# Editing a nanobody against a DUF3558 domain-containing protein

The target is a DUF3558 domain-containing protein from *Amycolatopsis*.

Target sequence: MDPCSLLDPADRSTAGLNVLGVAKEINGARACDWTVPATFGVTITVDERNGLADLEVARKTATKTKVGGRDALKVADKKAADGTCAVLLGMGEKASVQIDVSNTNFTDTPLACERAVTVAGLAEPKLP

Starting nanobody, numbered sequentially along the chain: EVQLVESGGGLVQPGGSLRLSCAASGRTSGPFLMGWYRQAPGKGRELVAGINGFGTLTGYADSVKGRFTISRDNAKNTLYLQMNSLRPEDTAVYYCAFRFSYARPKGGPPSEYWGQGTLVTVSS

Modelled complex:
């Protein structure tokens, strides 16, 4: 699955990502990065080997949630308060998608989480 | 498995400069987030500077903005912190951290790694 295909132009406008995605690789998994200069970045990574039940979150900041009826986890490090947040989406029993947001200057973790949830909601309908 | 080794700490006078290095060994794929943290005696650990896995976004704590610069060399898997105009309140043990995911496979390798730290002392 191509992570860059998960946000179409309308989705990018809605998410404030008026930039083109750049395909990348993270730990052998396909990823896509959208960076709005000096503002924030979004990375979507497709993990074809691990479903949500196969994952452990090391920090006490994971929250179970739903995105479009799909099981999801919202993850932030509230102690570090470092302007980052992730949403993990299940993609069947053996795969998952991770949406990471990083704000510039590592501030406003709640905003990073808002942005991650927004992007997850836009990407989720494209997942099987 | 990843090992992180910090270097470049030491004793320096106020107004001086140091460059910290964090060399990563083992894993060849880059992490999605890298950062420098510090902990002064009797205080909690704080984020000093961060850079995302692709080098396209950086950020700094207000206390170091304009004085410190984070950078990386992907070919060497090395993270740097250039520290200029050092002040006594910058005295701390500095740690690098590499985060590969917020979550890890059960029974798999850790999702983030930390170095053992390097001491920076800023004193007359």
């Amino acid at each position: 699955m191509d992570p860059c295909s998960l946000l179409d132009p309308a989705d990018r406008s809605t998410a404030g990502l008026n930039v083109l995605g750049v395909a990348k690789e993270i730990n052998g998994a396909r990823a896509c990065d959208w960076t709005v200069p000096a503002t924030f970045g979004v990375t979507i990574t497709v993990d074809e080997r691990n479903g949500l039940a196969d994952l452990e979150v090391a920090r006490k900041t994971a929250t179970k949630t739903k995105v479009g009826g799909r099981d999801a986890l919202k993850v932030a490090d509230k102690k570090a308060a470092d302007g980052t947040c992730a949403v993990l989406l299940g993609m069947g029993e053996k795969a998952s998608v991770q949406i990471d947001v990083s704000n510039t200057n590592f501030t406003d973790t709640p905003l990073a989480c808002e942005r991650a949830v927004t992007v997850a909601g836009l990407a989720e309908p494209k997942l099987p | 498995e990843v090992q992180l080794v910090e270097s470049g700490g030491g004793l320096v006078q106020p107004g001086g400069s140091l460059r910290l290095s964090c060399a990563a060994s083992g894993r060849t794929s880059g992490p999605f987030l890298m950062g420098w943290y510090r902990q002064a005696p009797g205080k909690g650990r704080e984020l000093v500077a961060g850079i995302n896995g692709f080098g396209t976004l950086t950020g700094y704590a207000d206390s170091v903005k304009g004085r410190f610069t984070i950078s990386r060399d992907n070919a060497k898997n090395t993270l740097y912190l250039q520290m200029n105009s050092l002040r006594p309140e910058d005295t701390a043990v500095y740690y690098c951290a590499f985060r590969f995911s917020y979550a890890r496979p059960k029974g798999g390798p850790p999702s983030e790694y930390w170095g053992q730290g390097t001491l920076v002392t800023v004193s007359s």

All structures and outcomes here come from computational prediction, and none has been measured.

## 1. Gly30→Asn

Gly30→Asn, in the binder's CDR1, is predicted to be neutral. Glycine only grazes the target's Ile26 and Asn27, and asparagine grazes Ile26 alone. The neighbouring binder residue Ser29 gains a hydrogen bond to Asn27, without evident benefit. The starting nanobody remains the reference, the best design so far, on which the next mutant is built.

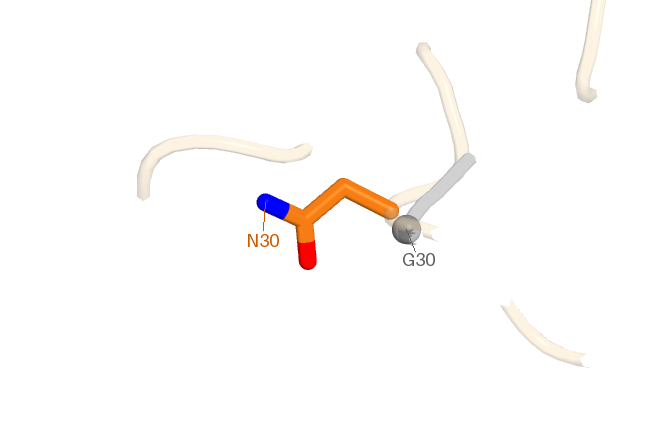
Gly30→Asn, with the old side chain gray and the new one orange; target residues, blue in close-ups, are too distant to be drawn here. Only one of the repeated predictions is pictured each time, with dashes for its possible hydrogen bonds; the text follows the consensus of the predictions, so the two can differ.

## 2. Arg104→Lys

Arg104→Lys, in CDR3, comes out level with the reference in the prediction. Both residues form a salt bridge with the target's Glu56 and a backbone-to-backbone hydrogen bond with that same strand residue. Lysine preserves the positive charge and appears to do the same job. The edit is not kept.

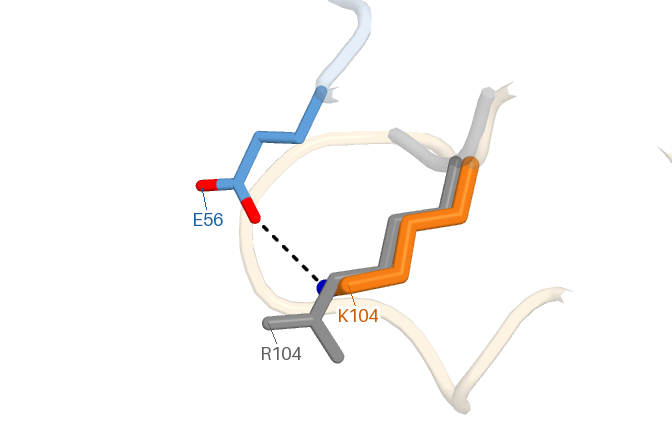
Arg104→Lys beside the target's Glu56.

## 3. Arg104→Tyr

Arg104→Tyr also leaves predicted binding about the same. The uncharged tyrosine gives up the salt bridge to the target's Glu56 but keeps the backbone hydrogen bond. Since arginine, lysine and tyrosine fare alike, this position probably contributes through its main chain more than its charge. Arg104 stays.

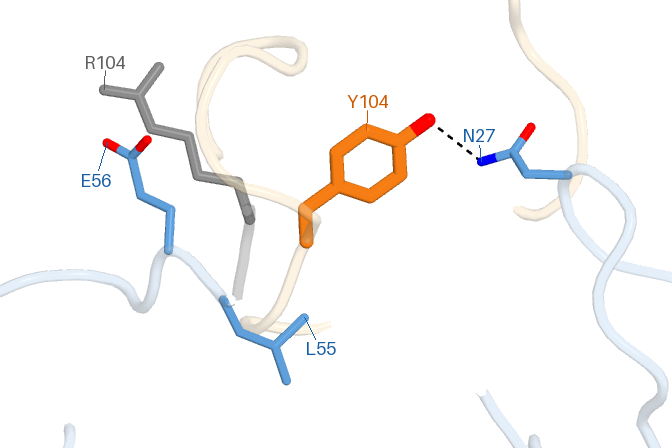
Arg104→Tyr with the target's Asn27, Leu55 and Glu56.

## 4. Pro105→Lys

The CDR3 edit Pro105→Lys is predicted to be neutral. Proline rests against the target's Asn50, whereas lysine only brushes Asn50, Asp54 and Leu55. The binder's Phe32 also loses contact with the target's Asp100. Neither proline's rigid ring nor its packing seems essential, and the reference is unchanged.

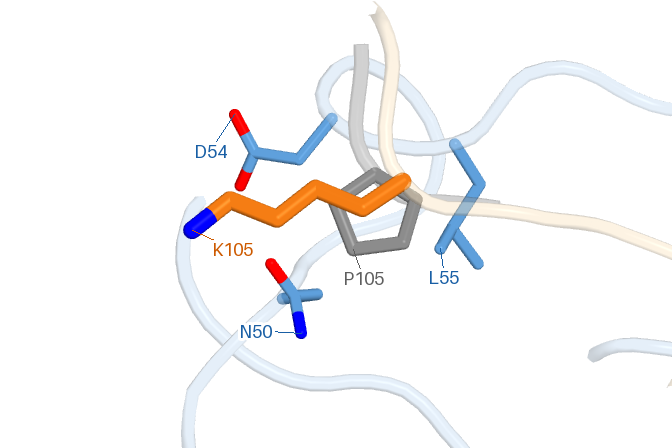
Pro105→Lys with the target's Asn50, Asp54 and Leu55.

## 5. Glu112→Tyr

With Glu112→Tyr, in CDR3, the nanobody is predicted to bind far better. Glutamate forms a salt bridge with the target's Arg59, which tyrosine exchanges for glancing contact with Asp77, Ala80 and Asp82. Elsewhere, the binder's Ser29 gains a hydrogen bond to the target's Asn27, and its Phe32 and Leu33 settle against Ile26 and Asp82 respectively, while its Pro105 and Lys106 lose some packing.

Tyrosine's own contacts seem too light to explain so large a gain. A plausible reason is that the edit removes a negative charge near the target's aspartates. This mutant becomes the reference.

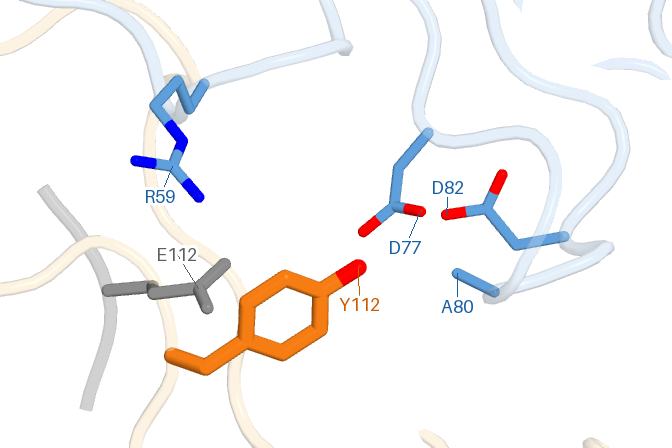
Glu112→Tyr with the target's Arg59, Asp77, Ala80 and Asp82.

## 6. Arg99→Lys

Arg99→Lys, in CDR3, is predicted to be strongly deleterious. Like arginine, lysine makes a salt bridge with the target's Asp82 and a hydrogen bond to Thr84. Nearby, the target's Gln98 loses its hydrogen bond with the binder's Ser101 and gains contact with the binder's Tyr102.

These changes hardly explain the size of the loss. Arginine's flat guanidinium group may offer a reach and bonding geometry that lysine's amine cannot match. Arg99 is retained.

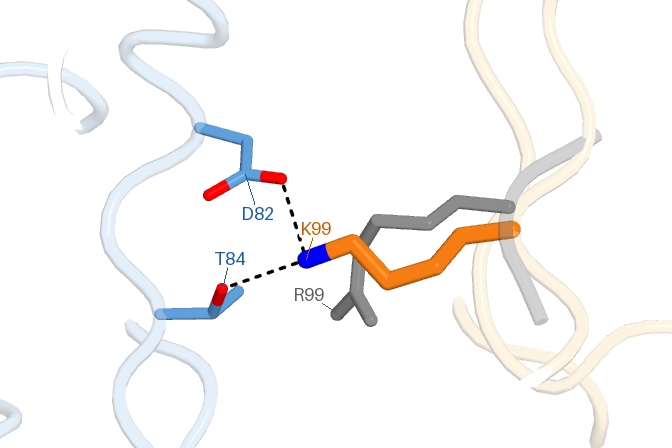
Arg99→Lys with the target's Asp82 and Thr84.

## 7. Lys106→Tyr

The CDR3 mutant Lys106→Tyr comes out far behind in the prediction. Lysine engages a helical stretch of the target, hydrogen-bonding to the backbone of Ala53 and pairing its own backbone with that of Asp54. Tyrosine holds no lasting contact, and packing shifts elsewhere in the interface.

A slender, positive side chain plausibly suits this acidic stretch, whereas a bulky ring may keep even the main chain from seating. The edit is dropped.

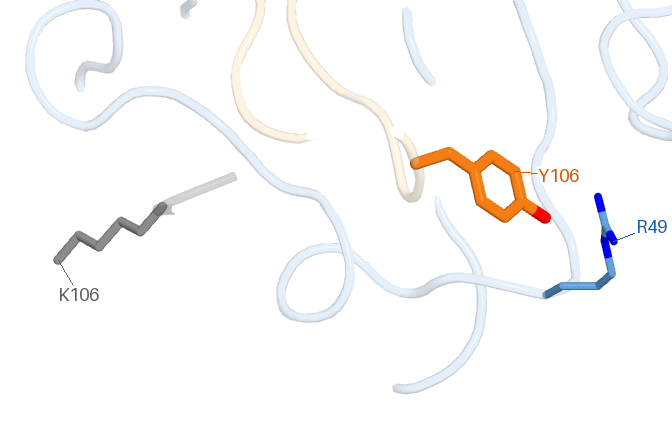
Lys106→Tyr, with the old binder laid onto the new pose and the target's Arg49 drawn.

## 8. Gly30→Asn/Gly59→Phe

Gly30→Asn/Gly59→Phe, spanning CDR1 and CDR2, makes no clear difference to predicted binding. Both glycines only skim the target. In their place, Asn30 hydrogen-bonds through its backbone to the target's Asn27, and Phe59 lies against Thr104 and Phe106.

Other contacts come and go: the binder's Ala61 now meets the target's Phe106, for example, while its Ser29 loses the bond to Asn27. Gains and losses may cancel, so adding an aromatic contact need not improve a design. Neither edit is kept.

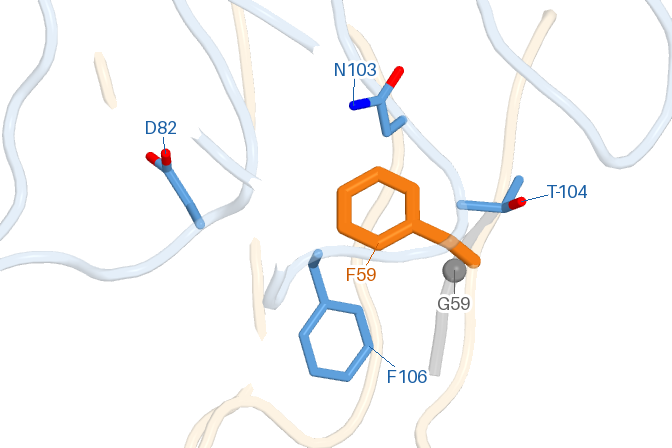
Gly59→Phe with the target's Asp82, Asn103, Thr104 and Phe106.

## 9. Phe54→Ala/Tyr102→Trp

The mutant Phe54→Ala/Tyr102→Trp is predicted to bind much worse. In CDR2, Phe54 covers the target's strand residues Lys24, Ile26, Asp33 and Thr43, while alanine scarcely reaches Asp33. In CDR3, tryptophan keeps tyrosine's contacts with the target's Val75 and Asp77 and adds Ala76 and Ala86, but lacks its hydrogen bond to Asp82.

Uncovering the patch beneath Phe54 is a likely cost, although the two edits cannot be judged separately. Both are discarded.

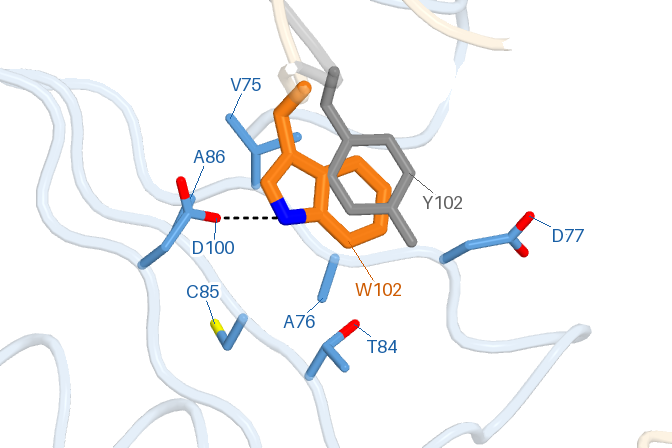
Tyr102→Trp among target residues including Val75, Ala76, Asp77 and Ala86.

## 10. Leu33→Glu

In the prediction, the CDR1 edit Leu33→Glu falls far behind the reference. Leucine leans on the target's Asp82, whereas glutamate hydrogen-bonds to Ser102. The adjacent binder residue Phe32 loses contact with the target's Ile26 and Asp100.

Placing a carboxylate near Asp82 probably brings repulsion and a cost for shedding water, which the new hydrogen bond does not repay. Leu33 stays.

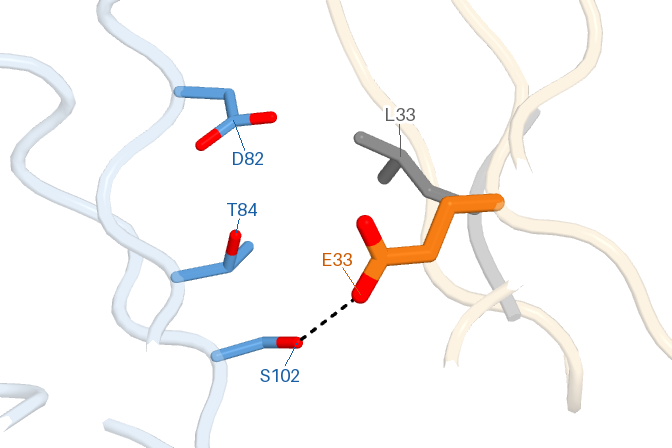
Leu33→Glu with the target's Asp82, Thr84 and Ser102.

## 11. Tyr102→Leu

Tyr102→Leu is predicted to be beneficial. Leucine gives up tyrosine's hydrogen bond to the target's Asp82, but still lies against Val75 and Asp77 and adds Ala76. The binder's Tyr112 now hydrogen-bonds to Asp77, and its Lys106 regains packing against the target's Asp54.

A compact, branched hydrophobic side chain may fit this site better and let the rest of CDR3 settle. The mutant becomes the reference, carrying Leu102 and Tyr112.

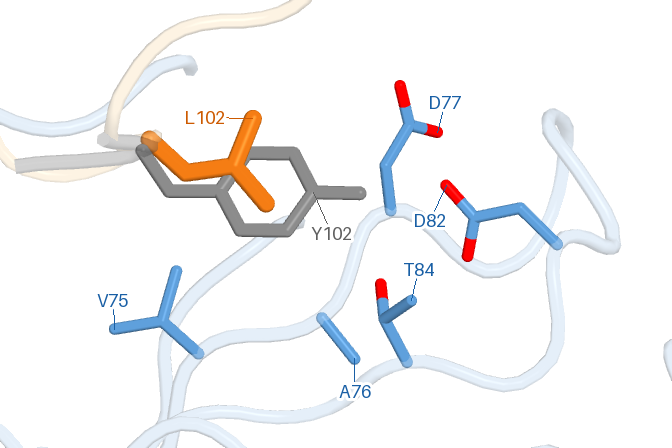
Tyr102→Leu with the target's Val75, Ala76, Asp77, Asp82 and Thr84.

## 12. Arg99→Lys

Made on the new reference, Arg99→Lys is again predicted to bind far worse. The salt bridge to the target's Asp82 and the hydrogen bond to Thr84 survive, while the binder's Phe32 and Leu102 lose touch with Ile26 and Ala76 respectively.

The same result in two backgrounds suggests that position 99 needs more than a positive charge. This supposedly conservative swap is neutral at position 104, so its effect depends on the site. Arg99 remains.

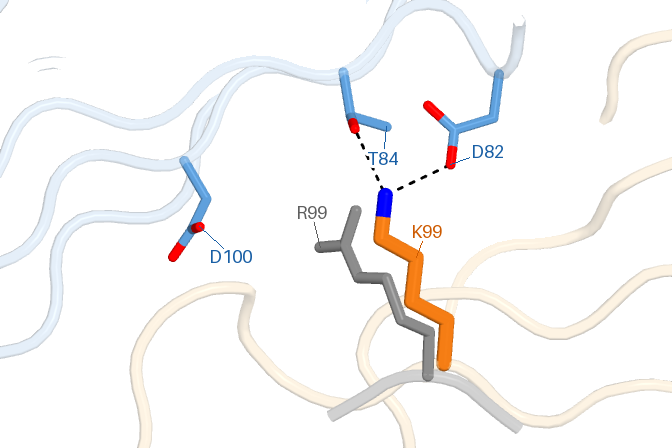
Arg99→Lys with the target's Asp82, Thr84 and Asp100.

## 13. Leu102→Met

Leu102→Met is predicted to be highly deleterious. Methionine keeps leucine's contacts with the target's Val75 and Asp77 but misses Ala76, and the binder's Tyr112 loses its hydrogen bond to Asp77.

Both lost interactions arrived with leucine, which hints that shape matters here as well as hydrophobicity. The flexible, unbranched methionine may fill the site less snugly. The reference keeps Leu102.

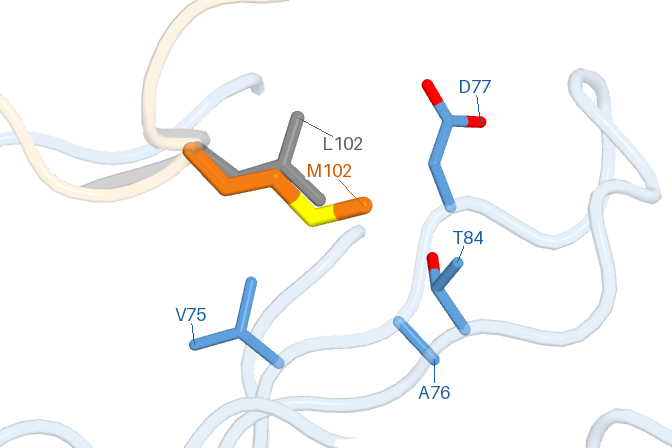
Leu102→Met with the target's Val75, Ala76, Asp77 and Thr84.

## 14. Phe32→Asp/Leu57→Ser

Phe32→Asp/Leu57→Ser trails the reference by a wide margin in the prediction. In CDR1, Phe32 touches the target's Ile26 and Asp100, whereas aspartate puts a like charge beside Asp100. In CDR2, Leu57 spans the target's Ala38, Phe40, Ser102 and Thr104, of which serine retains only Thr104. The binder's Thr56 and Tyr112 also lose their hydrogen bonds.

Charge repulsion and lost hydrophobic packing could each be responsible. Neither edit is carried forward.

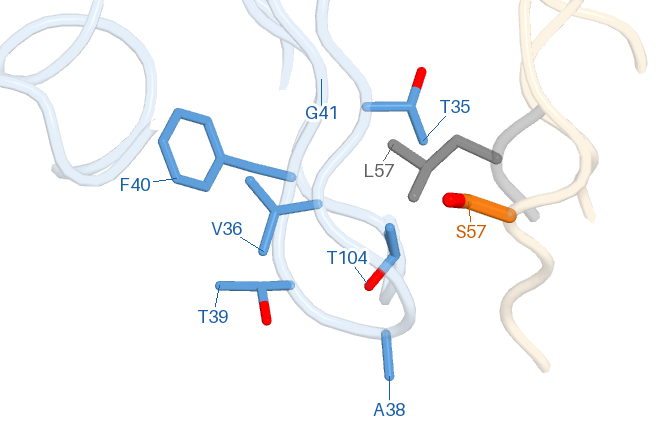
Leu57→Ser among target residues including Thr35, Ala38, Phe40 and Thr104.

## 15. Gly107→Arg

With Gly107→Arg, in CDR3, predicted binding is much worse. Both residues make only marginal contact with the target's Glu56, and the binder's Pro105 gains contact with Asn50, so the contacts do not explain the result. Glycine may allow a loop conformation that arginine adopts less readily. Gly107 is kept.

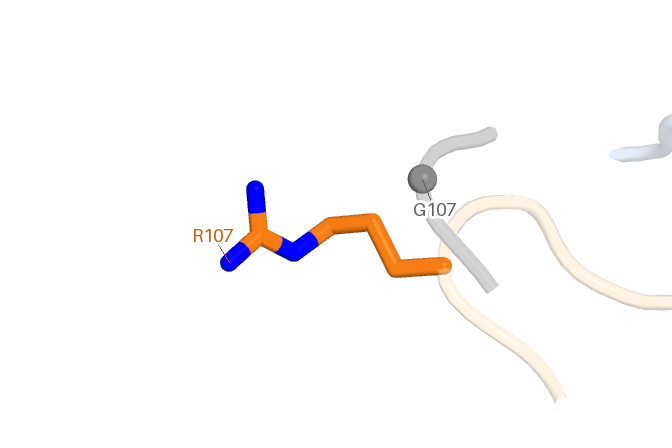
Gly107→Arg, with no target residue near enough to be drawn.

## 16. Gly30→Leu/Leu57→Trp

The pair Gly30→Leu/Leu57→Trp is predicted to be strongly deleterious. Leu30 loses even glycine's faint contact with the target. Trp57 keeps leucine's contacts with the target's Ser102 and Thr104, but trades Ala38 and Phe40 for Thr35 and Phe106. The binder's Leu33 and Thr56 lose packing as well.

Both serine and tryptophan at position 57 abandon Ala38 and Phe40, suggesting that leucine is well sized for this patch, though neither is tested alone. The reference stands.

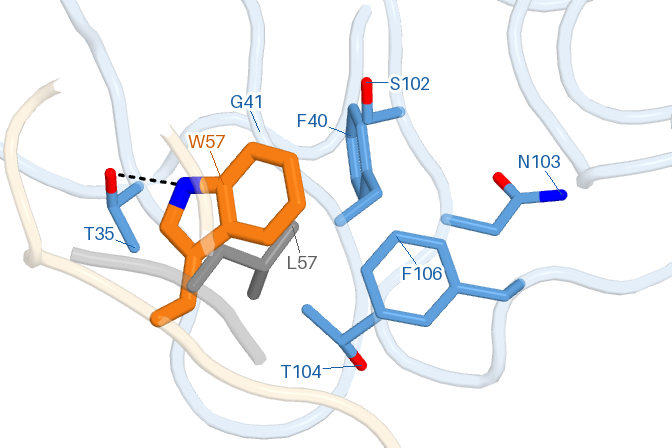
Leu57→Trp among target residues including Thr35, Phe40, Ser102, Thr104 and Phe106.

## 17. Ser101→Asn/Lys106→Asp

Ser101→Asn/Lys106→Asp, both in CDR3, gives a mutant predicted to bind worse. Serine's hydrogen bond to the target's Gln98 gives way to slight contact with Gln98 and Asp100. Asp106 loses all of lysine's hydrogen bonds and packing along the target's Ala53 to Glu56.

Repulsion from Asp54 and Glu56 is plausible, but the uncharged tyrosine also disengages here, so the absence of lysine may matter more. The loss cannot be assigned to either edit, and both are dropped.

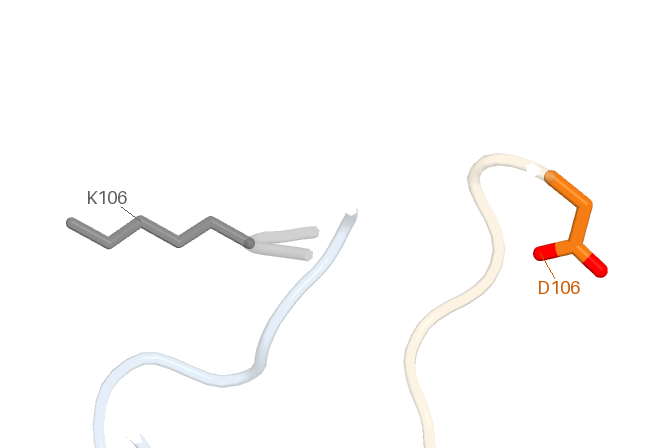
Lys106→Asp, with the old binder laid onto the new pose and no target residue close enough to be drawn.

## 18. Pro31→Val/Phe32→Gln

Pro31→Val/Phe32→Gln, in CDR1, comes out ahead in the prediction. Neither proline nor valine at position 31 has a persistent contact with the target. At position 32, phenylalanine's packing against the target's Ile26 and Asp100 is replaced by a hydrogen bond from glutamine to Asp100.

A neutral amide that donates hydrogen bonds is a natural partner for a carboxylate. Removing proline may also relax the loop, so the credit belongs to the pair. Both edits join the reference.

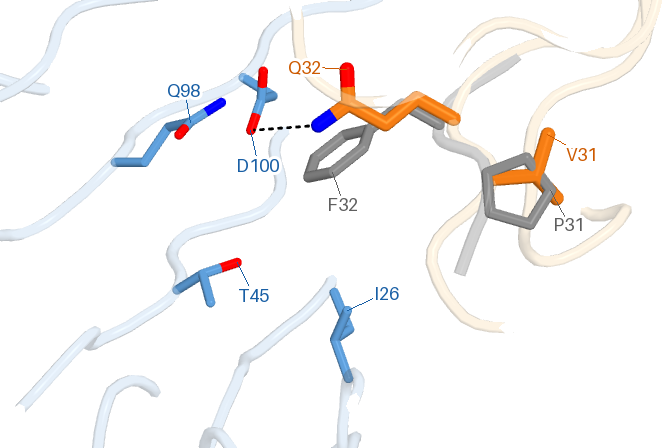
Pro31→Val/Phe32→Gln with the target's Ile26, Thr45, Gln98 and Asp100.

## The final design

The best design overall carries Pro31→Val/Phe32→Gln/Tyr102→Leu/Glu112→Tyr. It is predicted to bind far better than the starting nanobody, and its interface is modelled with confidence.

Final sequence: EVQLVESGGGLVQPGGSLRLSCAASGRTSGVQLMGWYRQAPGKGRELVAGINGFGTLTGYADSVKGRFTISRDNAKNTLYLQMNSLRPEDTAVYYCAFRFSLARPKGGPPSYYWGQGTLVTVSS

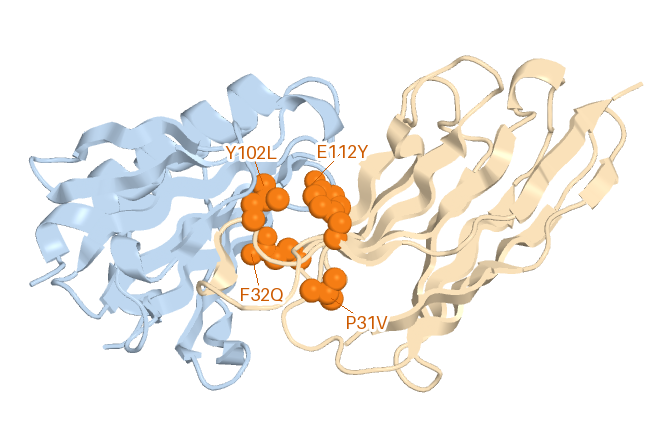
The whole final complex, with the target pale blue, the binder pale orange and the side chains that differ from the start as orange spheres.

## What this target wants from a binder

The predictions favor a binder that meets the target's acidic residues with positive or neutral hydrogen-bonding groups. In CDR3, that means arginine at 99 for the target's Asp82 and Thr84, lysine at 106 for Ala53 to Glu56, and tyrosine at 112 for Asp77. In CDR1, glutamine at 32 faces the target's Asp100 and is favored together with valine at 31.

They also favor hydrophobic side chains of fitting shape, most clearly leucine at 102 against the target's Val75 to Asp77. The binder's Leu33 is worth keeping, as are Phe54 over the target's Ile26 patch and Leu57 by Ala38 and Phe40, though the evidence for these last two comes from paired edits. Binder positions 104 and 105 tolerate the changes tried, with 104 keeping its backbone bond to the target's Glu56.

The predictions argue against acidic side chains at binder positions 33 and 112, and probably at 32 and 106. They also disfavor tyrosine at 106, arginine in place of Gly107, and the seemingly mild edits Arg99→Lys and Leu102→Met.